Designing a minibinder for a Paenibacillus Rad52/22 family protein

This site on a Rad52/22 family double-strand break repair protein from Paenibacillus mixes aliphatic and aromatic side chains with charged groups and exposed backbone. A binder has to cover the oily surface without leaving polar atoms stripped of water and short of partners. All structures and binding changes here come from computation, and none is measured.

Target sequence: MDDREIMKRLQDPFLPDEIEWRVGSTNGDKTKGIALAYVTNRAIQNRLDEVFGVFGWRNEFREWKNNSQLCGISVKVDGEWVTKWDGADDSNMEAVKGGLSDAMKRAAYQWGIGRYLYNLESVWVDLIPAGKSHKMKAPPKLPAWALPEGYSYGVKPVVEPHQDIPPPALKAKYELFKGSMEGFESWVSMMQEKGRNYREMEHILQEGLNKKKESA

Starting 65-residue minibinder: SRRASRLINFLFHQFGDEAANEFFRIAGSPDANERLEEFHRRLEEQYPGRPSLEELREAVREVQQ

Predicted starting complex, target first:
């Protein structure tokens, strides 16, 4: 990937589930607030992994004066390390982890990651009570220019066939535990509704098989 | 309008709530243009580049309409 392609890819829009929303300033009765969009730290790391490879980037953190945190993000380009720094306050006494996270987001912005979010129009959203505080009733939708090409809200991405095929090992364990393949598809569907992946399903079946062996 | 709305969002992100709220106070005053030069200078000391003084002036014009 050449430098122009790298910089373009770093600046590409994120999916809405890669965006976290925060409330900025509120109105006087705290029924409305300004919604602010940030890229999640996970999404930043995934983007860096994708563009530079897992071993092609690194970050470091330093405390700075007046209770602030600095983050440097280093990337390797043509055998050379280049680092861009930024920082954030941890002015909230409970916010040291918040300061480190914010410093990383700001350092990512120096690399162009999520930079387009700073050019959104400010949006006032409805707030609802959340314990002793307030949260957004619903996050705003991103405008079309801030979405990946072809993205539509409420449309699930097409799942590639090989990603949705139960592993042969899962099928084999089910048959061994149950004595037949009867009910396999219904059982898998039930487990997926509970949020379990195929690896977790294999573990459940293996524990059941182990118990049968112990009872025998 | 769009320019003021984008500038406000940028101020929240780049400089934080206090700076964005200070801009609101300046934009609502009759001496806004006179105060913007000092406000701009203070922003440049923290983070040079954006916003420009002209961006701030345009946003004030939109707010005061």
């Amino acid at each position: 990937m050449d430098d122009r392609e790298i910089m373009k890819r770093l600046q590409d829009p994120f999916l809405p589930d890669e965006i976290e929303w925060r409330v900025g300033s509120t109105n006087g009765d705290k029924t409305k607030g300004i919604a602010l969009a940030y890229v999640t730290n996970r999404a930043i790391q995934n983007r860096l992994d994708e563009v530079f490879g897992v071993f092609g980037w690194r970050n470091e953190f330093r405390e700075w004066k007046n209770n602030s945190q600095l983050c440097g993000i280093s990337v390797k380009v043509d055998g050379e390390w280049v680092t861009k720094w930024d920082g954030a306050d941890d002015s909230n006494m409970e916010a040291v982890k918040g300061g480190l996270s914010d410093a990383m987001k700001r350092a990512a912005y120096q690399w162009g990651i999520g930079r387009y979010l700073y050019n959104l129009e400010s949006v006032w959203v409805d707030l609802i009570p959340a314990g002793k505080s307030h949260k957004m009733k619903a996050p705003p939708k991103l405008p079309a220019w801030a979405l990946p090409e072809g993205y539509s809200y409420g449309v699930k991405p097409v799942v590639e066939p090989h990603q949705d095929i139960p592993p042969p090992a899962l099928k084999a364990k089910y048959e061994l535990f149950k004595g037949s393949m009867e009910g396999f598809e219904s059982w898998v569907s039930m487990m997926q509704e509970k949020g379990r992946n195929y690896r977790e399903m294999e573990h459940i079946l293996q524990e059941g098989l182990n118990k049968k062996k112990e009872s025998a | 309008s769009r320019r003021a709305s984008r500038l406000i969002n940028f101020l929240f992100h780049q400089f934080g709530d206090e700076a964005a709220n200070e801009f609101f106070r300046i934009a609502g005053s009759p001496d806004a243009n006179e105060r913007l030069e000092e406000f701009h200078r203070r922003l440049e000391e923290q983070y040079p580049g954006r916003p420009s003084l002209e961006e701030l002036r345009e946003a004030v014009r939109e707010v005061q309409q």

Each mutant is built on, and compared with, the template, meaning the best design so far. Mutations always refer to the binder.

Can the F12A/Q14E mutant out-bind the starting template?

Result: No, it is predicted to fall far short. Binder Phe12 lies against target Ser25, Ile34 and Leu36, and binder Gln14 has a backbone hydrogen bond to target Arg106. The mutant cannot be placed reliably. Losing the ring may remove useful packing, but neither mutation is tested alone.

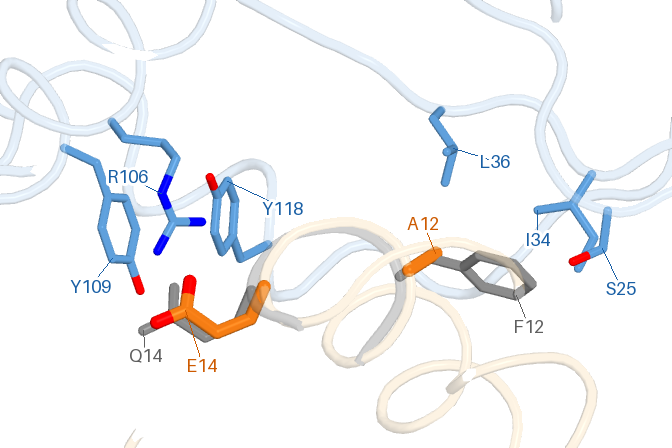
F12A and Q14E near target Ile34, Leu36 and Arg106, with old side chains gray, new ones orange and target residues blue. These views use one predicted model apiece and draw its polar contacts as dashes; only those that persist from model to model count as bonds in the text.

If we swap in S5D, N9Q and F10Y, does the binder hold on any differently?

Result: Yes, its predicted hold is far weaker, with no trustworthy binding position. In the template, binder Ser5 hydrogen-bonds to target Ser122, Asn9 to the backbone of target Leu117, Tyr118 and Leu120, and Phe10 rests on target Tyr118. Larger side chains at 5 and 9 may spoil this geometry.

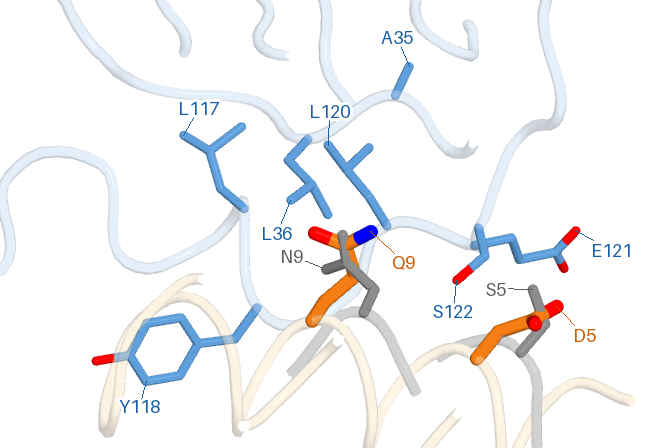
N9Q and S5D near target Leu117, Tyr118, Leu120 and Ser122.

Do H13M and F24M render the binder less effective?

Result: No, it is predicted to be more effective, and this mutant becomes the template. Binder Met13 keeps the histidine's contacts with target Leu36, Tyr38 and Tyr118, adds Leu117, and gives up a backbone hydrogen bond to Arg106. A flexible, nonpolar side chain plausibly suits that oily patch. Binder position 24 has no consistent contact before or after, though it could contribute indirectly.

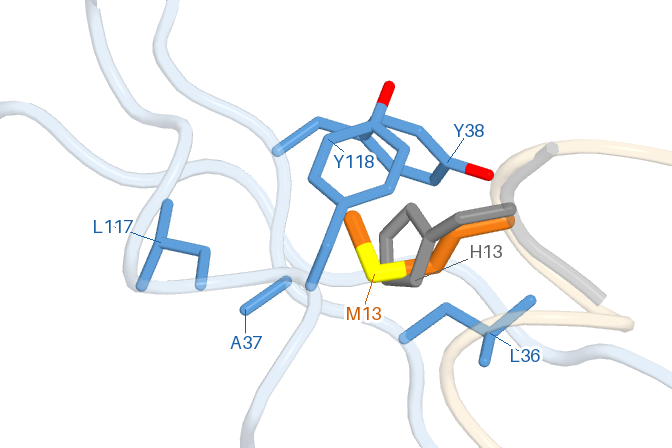
H13M among target Leu36, Tyr38, Leu117 and Tyr118.

Is the I8A/D17N mutant worse at binding than the template?

Result: Yes, it is predicted to be far worse. Binder Ile8 only grazes target Ser122, and binder Asp17 sits against target Gly24. The mutant's placement is uncertain, and these modest contacts do not explain so large a loss.

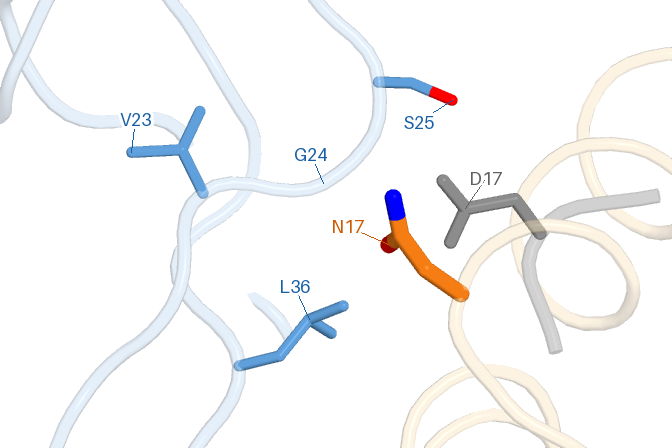
D17N near target Val23, Gly24 and Ser25.

Can the I8R/F10I/Y47F mutant out-bind the template?

Result: No, its computed binding falls far short, and no reliable complex emerges. Tyr47, in a binder loop, hydrogen-bonds to target Asp86 and Gln110. Phenylalanine lacks the hydroxyl for such bonds, which may matter, but so may the changes beside target Ser122 and Tyr118.

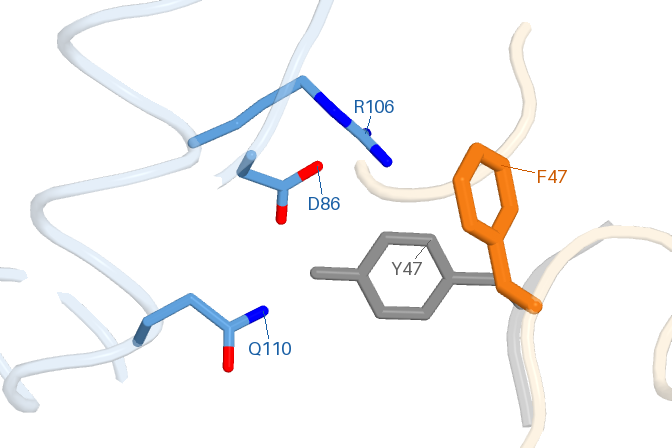
Y47F, laid onto the template's pose, near target Asp86, Arg106 and Gln110.

With F10I, D17L and P51V swapped in, does the binder's hold change?

Result: Yes, it is predicted to hold on better, and all three mutations join the template. Binder Ile10 keeps the contact with target Tyr118. Leu17, in the binder's second helix, trades aspartate's packing against target Gly24 for light contact with Val23, Gly24 and Leu36. Binder position 51 still has no lasting contact. Removing a charge beside nonpolar surface may help, though no mutation is isolated.

The binder also shifts. Its Arg6 and Asn9 settle against target Tyr118, and Arg6 hydrogen-bonds to target Asn119. Binder Arg2 and Arg6 stop packing against target Glu121, and Ser5 loses its backbone-to-backbone bond with target Ser122.

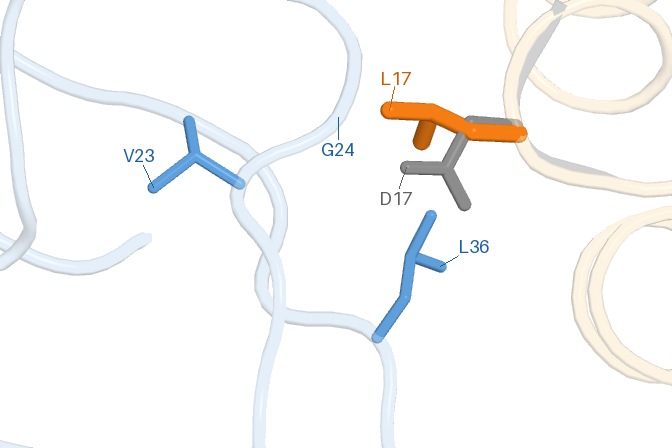
D17L near target Val23, Gly24 and Leu36, with the old binder laid onto the new pose.

Do F12S and M13F make the binder less effective?

Result: Yes, far less effective in the prediction. The template's Phe12 now spans target Arg22, Leu36, Ala37 and Tyr38, whereas serine only touches Leu36 and hydrogen-bonds to Tyr38. Binder Phe13 gains target Tyr38, Lys105 and Arg106 but loses Leu117. These gains seemingly cannot replace the lost packing.

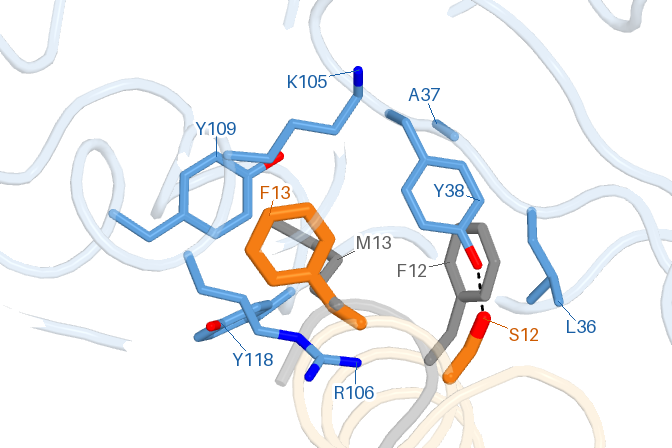
M13F and F12S near target Leu36, Tyr38, Tyr109 and Tyr118.

Is the M13V/F15Q/R50N mutant a worse binder than the template?

Result: Yes, its modelled binding is far worse. The binder shifts, its shorter Val13 misses target Leu117, and its Asn50 lacks arginine's salt bridge to target Asp86. Binder Tyr47 also loses its bond to the backbone of target Gly87. Any of these losses could contribute, while binder position 15 still just brushes target Arg106.

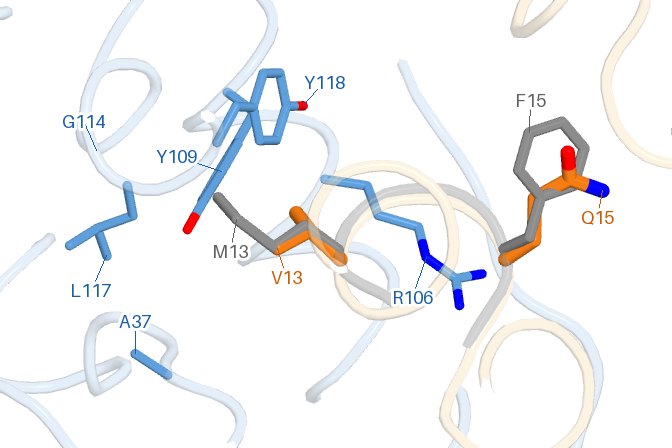
M13V and F15Q near target Arg106, Tyr109, Leu117 and Tyr118.

Can the S5K/F12L/F15D mutant out-bind the template?

Result: No, it is expected to fall far short, and its position is unresolved. Lysine may be too long to reproduce binder Ser5's bonds to target Ser122, and leucine may cover the target's strands less well than binder Phe12. Binder Phe15 has only faint contact to lose.

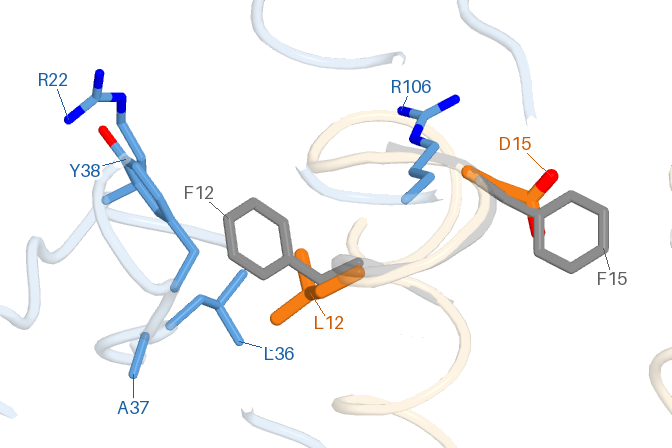
F12L and F15D, laid onto the template's pose, near target Leu36, Tyr38 and Arg106.

If we swap in S5E, N9S and R50N, does the binder hold on differently?

Result: Yes, it loses much of its predicted hold and has no dependable placement. Each mutation replaces a polar partner: Ser5 for target Ser122, Asn9 for the backbone around target Tyr118, and Arg50 for target Asp86. Together with N9Q, this hints that position 9 needs asparagine's particular reach.

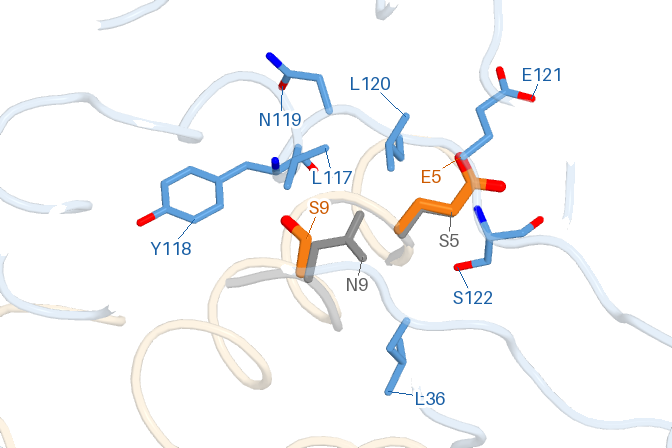
S5E and N9S, laid onto the template's pose, near target Leu117, Tyr118, Leu120 and Ser122.

Do S5E, L17F and M24H render the binder less effective?

Result: Yes, it is computed to be far less effective, with no clear binding arrangement. Glutamate at binder position 5 could be repelled by target Glu121. Binder Met24 by now rests on target Ser25 and Ile34, where histidine may fit poorly, and binder Phe17 adds bulk near target Gly24.

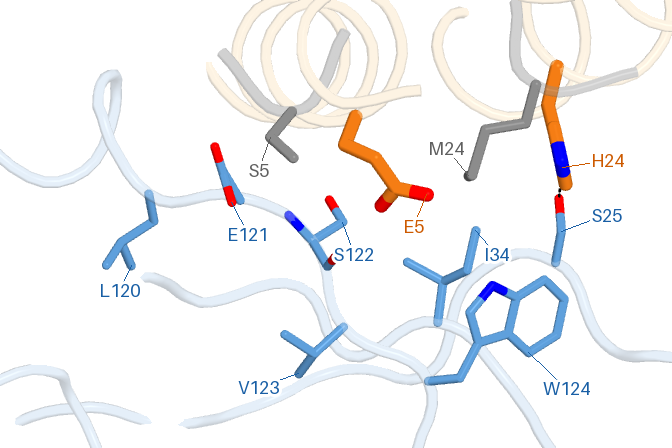
S5E and M24H near target Ser25, Ile34, Glu121 and Ser122.

Is the M13Y/F15Y/A20Q mutant worse at binding than the template?

Result: Yes, it is predicted to be worse. Binder Tyr13 hydrogen-bonds to the backbone of target Ala37 but loses methionine's contacts with Tyr109 and Leu117. Binder Gln20 gains bonds to target Ser25, and position 15 stays marginal. The binder shifts, breaking the bonds from its Arg6 to target Asn119 and its Asn9 to target Leu117, so the new bonds may come at the expense of the existing fit.

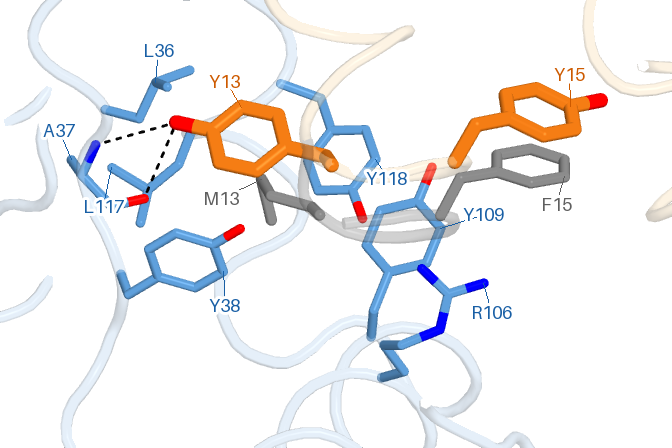
M13Y and F15Y near target Ala37, Arg106, Tyr109 and Leu117.

Can the R2Q/F12L/L17V mutant out-bind the template?

Result: No, it falls far short in the prediction. Binder Leu12 keeps target Leu36 but exchanges Arg22, Ala37 and Tyr38 for Gly24, Ser25 and Ile34. Binder Gln2 reaches target Glu121, and Val17 meets target Gly24 and Ser25, while binder Arg6 and Asn9 stop packing against target Tyr118. This resembles the starting interface, which may be a poorer arrangement.

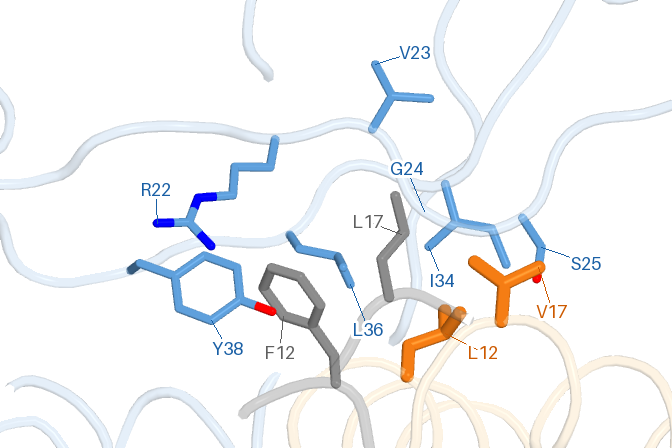
F12L and L17V near target Arg22, Gly24, Leu36 and Tyr38.

With N9D, F12L and F15E swapped in, is the binder's hold any different?

Result: Yes, its modelled hold is far weaker, and no convincing complex forms. Unlike binder Asn9, aspartate cannot donate side-chain hydrogen bonds to the target's backbone carbonyls. That is a plausible cause, but the ring of binder Phe12 disappears too.

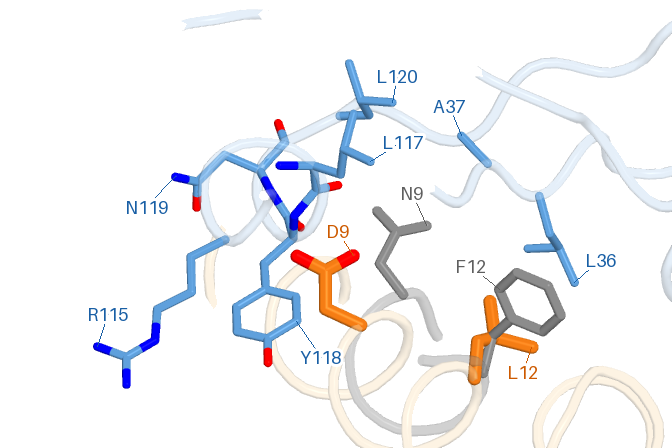
F12L and N9D, laid onto the template's pose, near target Leu36, Leu117, Tyr118 and Leu120.

Do R6K and Q14D render the binder less effective?

Result: No, it is predicted to be about equally effective, and the template stays. Binder Lys6 keeps the bond to target Asn119 but leaves Tyr118, which binder Asp14 both hydrogen-bonds to and lies against. New backbone bonds from binder positions 13 and 14 to target Arg106 may offset the lost salt bridge between binder Arg50 and target Asp86.

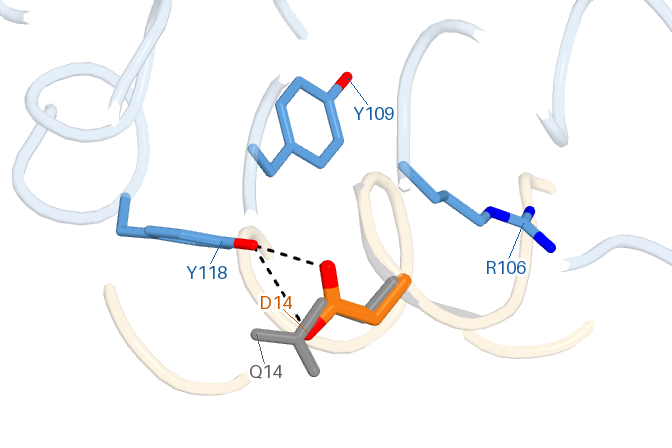
Q14D near target Arg106, Tyr109 and Tyr118.

Is the F12I/Y47F mutant worse at binding than the template?

Result: Yes, it is expected to be far worse, and its placement is unreliable. Branched isoleucine may not match binder Phe12's broad packing. Binder Tyr47 touches target Gly87 and hydrogen-bonds to its backbone, so removing the hydroxyl could add to the loss.

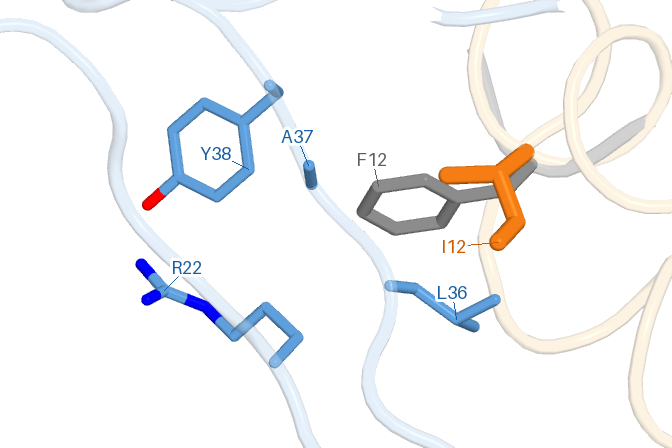
F12I, laid onto the template's pose, near target Arg22, Leu36, Ala37 and Tyr38.

The best design overall carries F10I, H13M, D17L, F24M and P51V. It is predicted to bind far better than the start, through a confidently modelled interface.

Its sequence: SRRASRLINILFMQFGLEAANEFMRIAGSPDANERLEEFHRRLEEQYPGRVSLEELREAVREVQQ

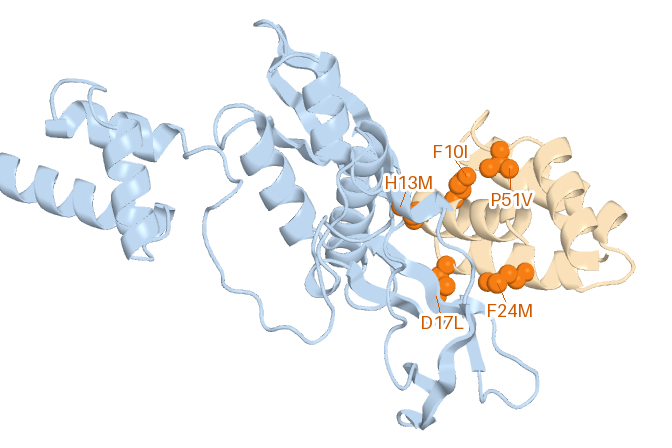
The whole final complex, with the target pale blue, the binder pale orange and side chains that differ from the start as orange spheres.

The predictions favor an interface carried by the binder's first helix. Small, polar Ser5 pairs with target Ser122, and the amide of Asn9 with the backbone of target Leu117, Tyr118 and Leu120. Aromatic Phe12 covers the strands around target Leu36 and Tyr38, flexible, nonpolar Met13 reaches target Tyr109, Leu117 and Tyr118, and hydrophobic Ile10 adjoins target Tyr118. Elsewhere on the binder, they favor nonpolar residues at 17 and 24 and a hydrogen-bonding tyrosine at 47. Positions 6 and 14 tolerate the polar replacements tried, and the Arg50 salt bridge appears replaceable.

The predictions disfavor mutants with charged residues at binder position 5, substitutes for asparagine at 9, nonaromatic residues at 12, valine or aromatic rings at 13, or phenylalanine at 47. Because every mutant combines mutations, each of these preferences remains an inference.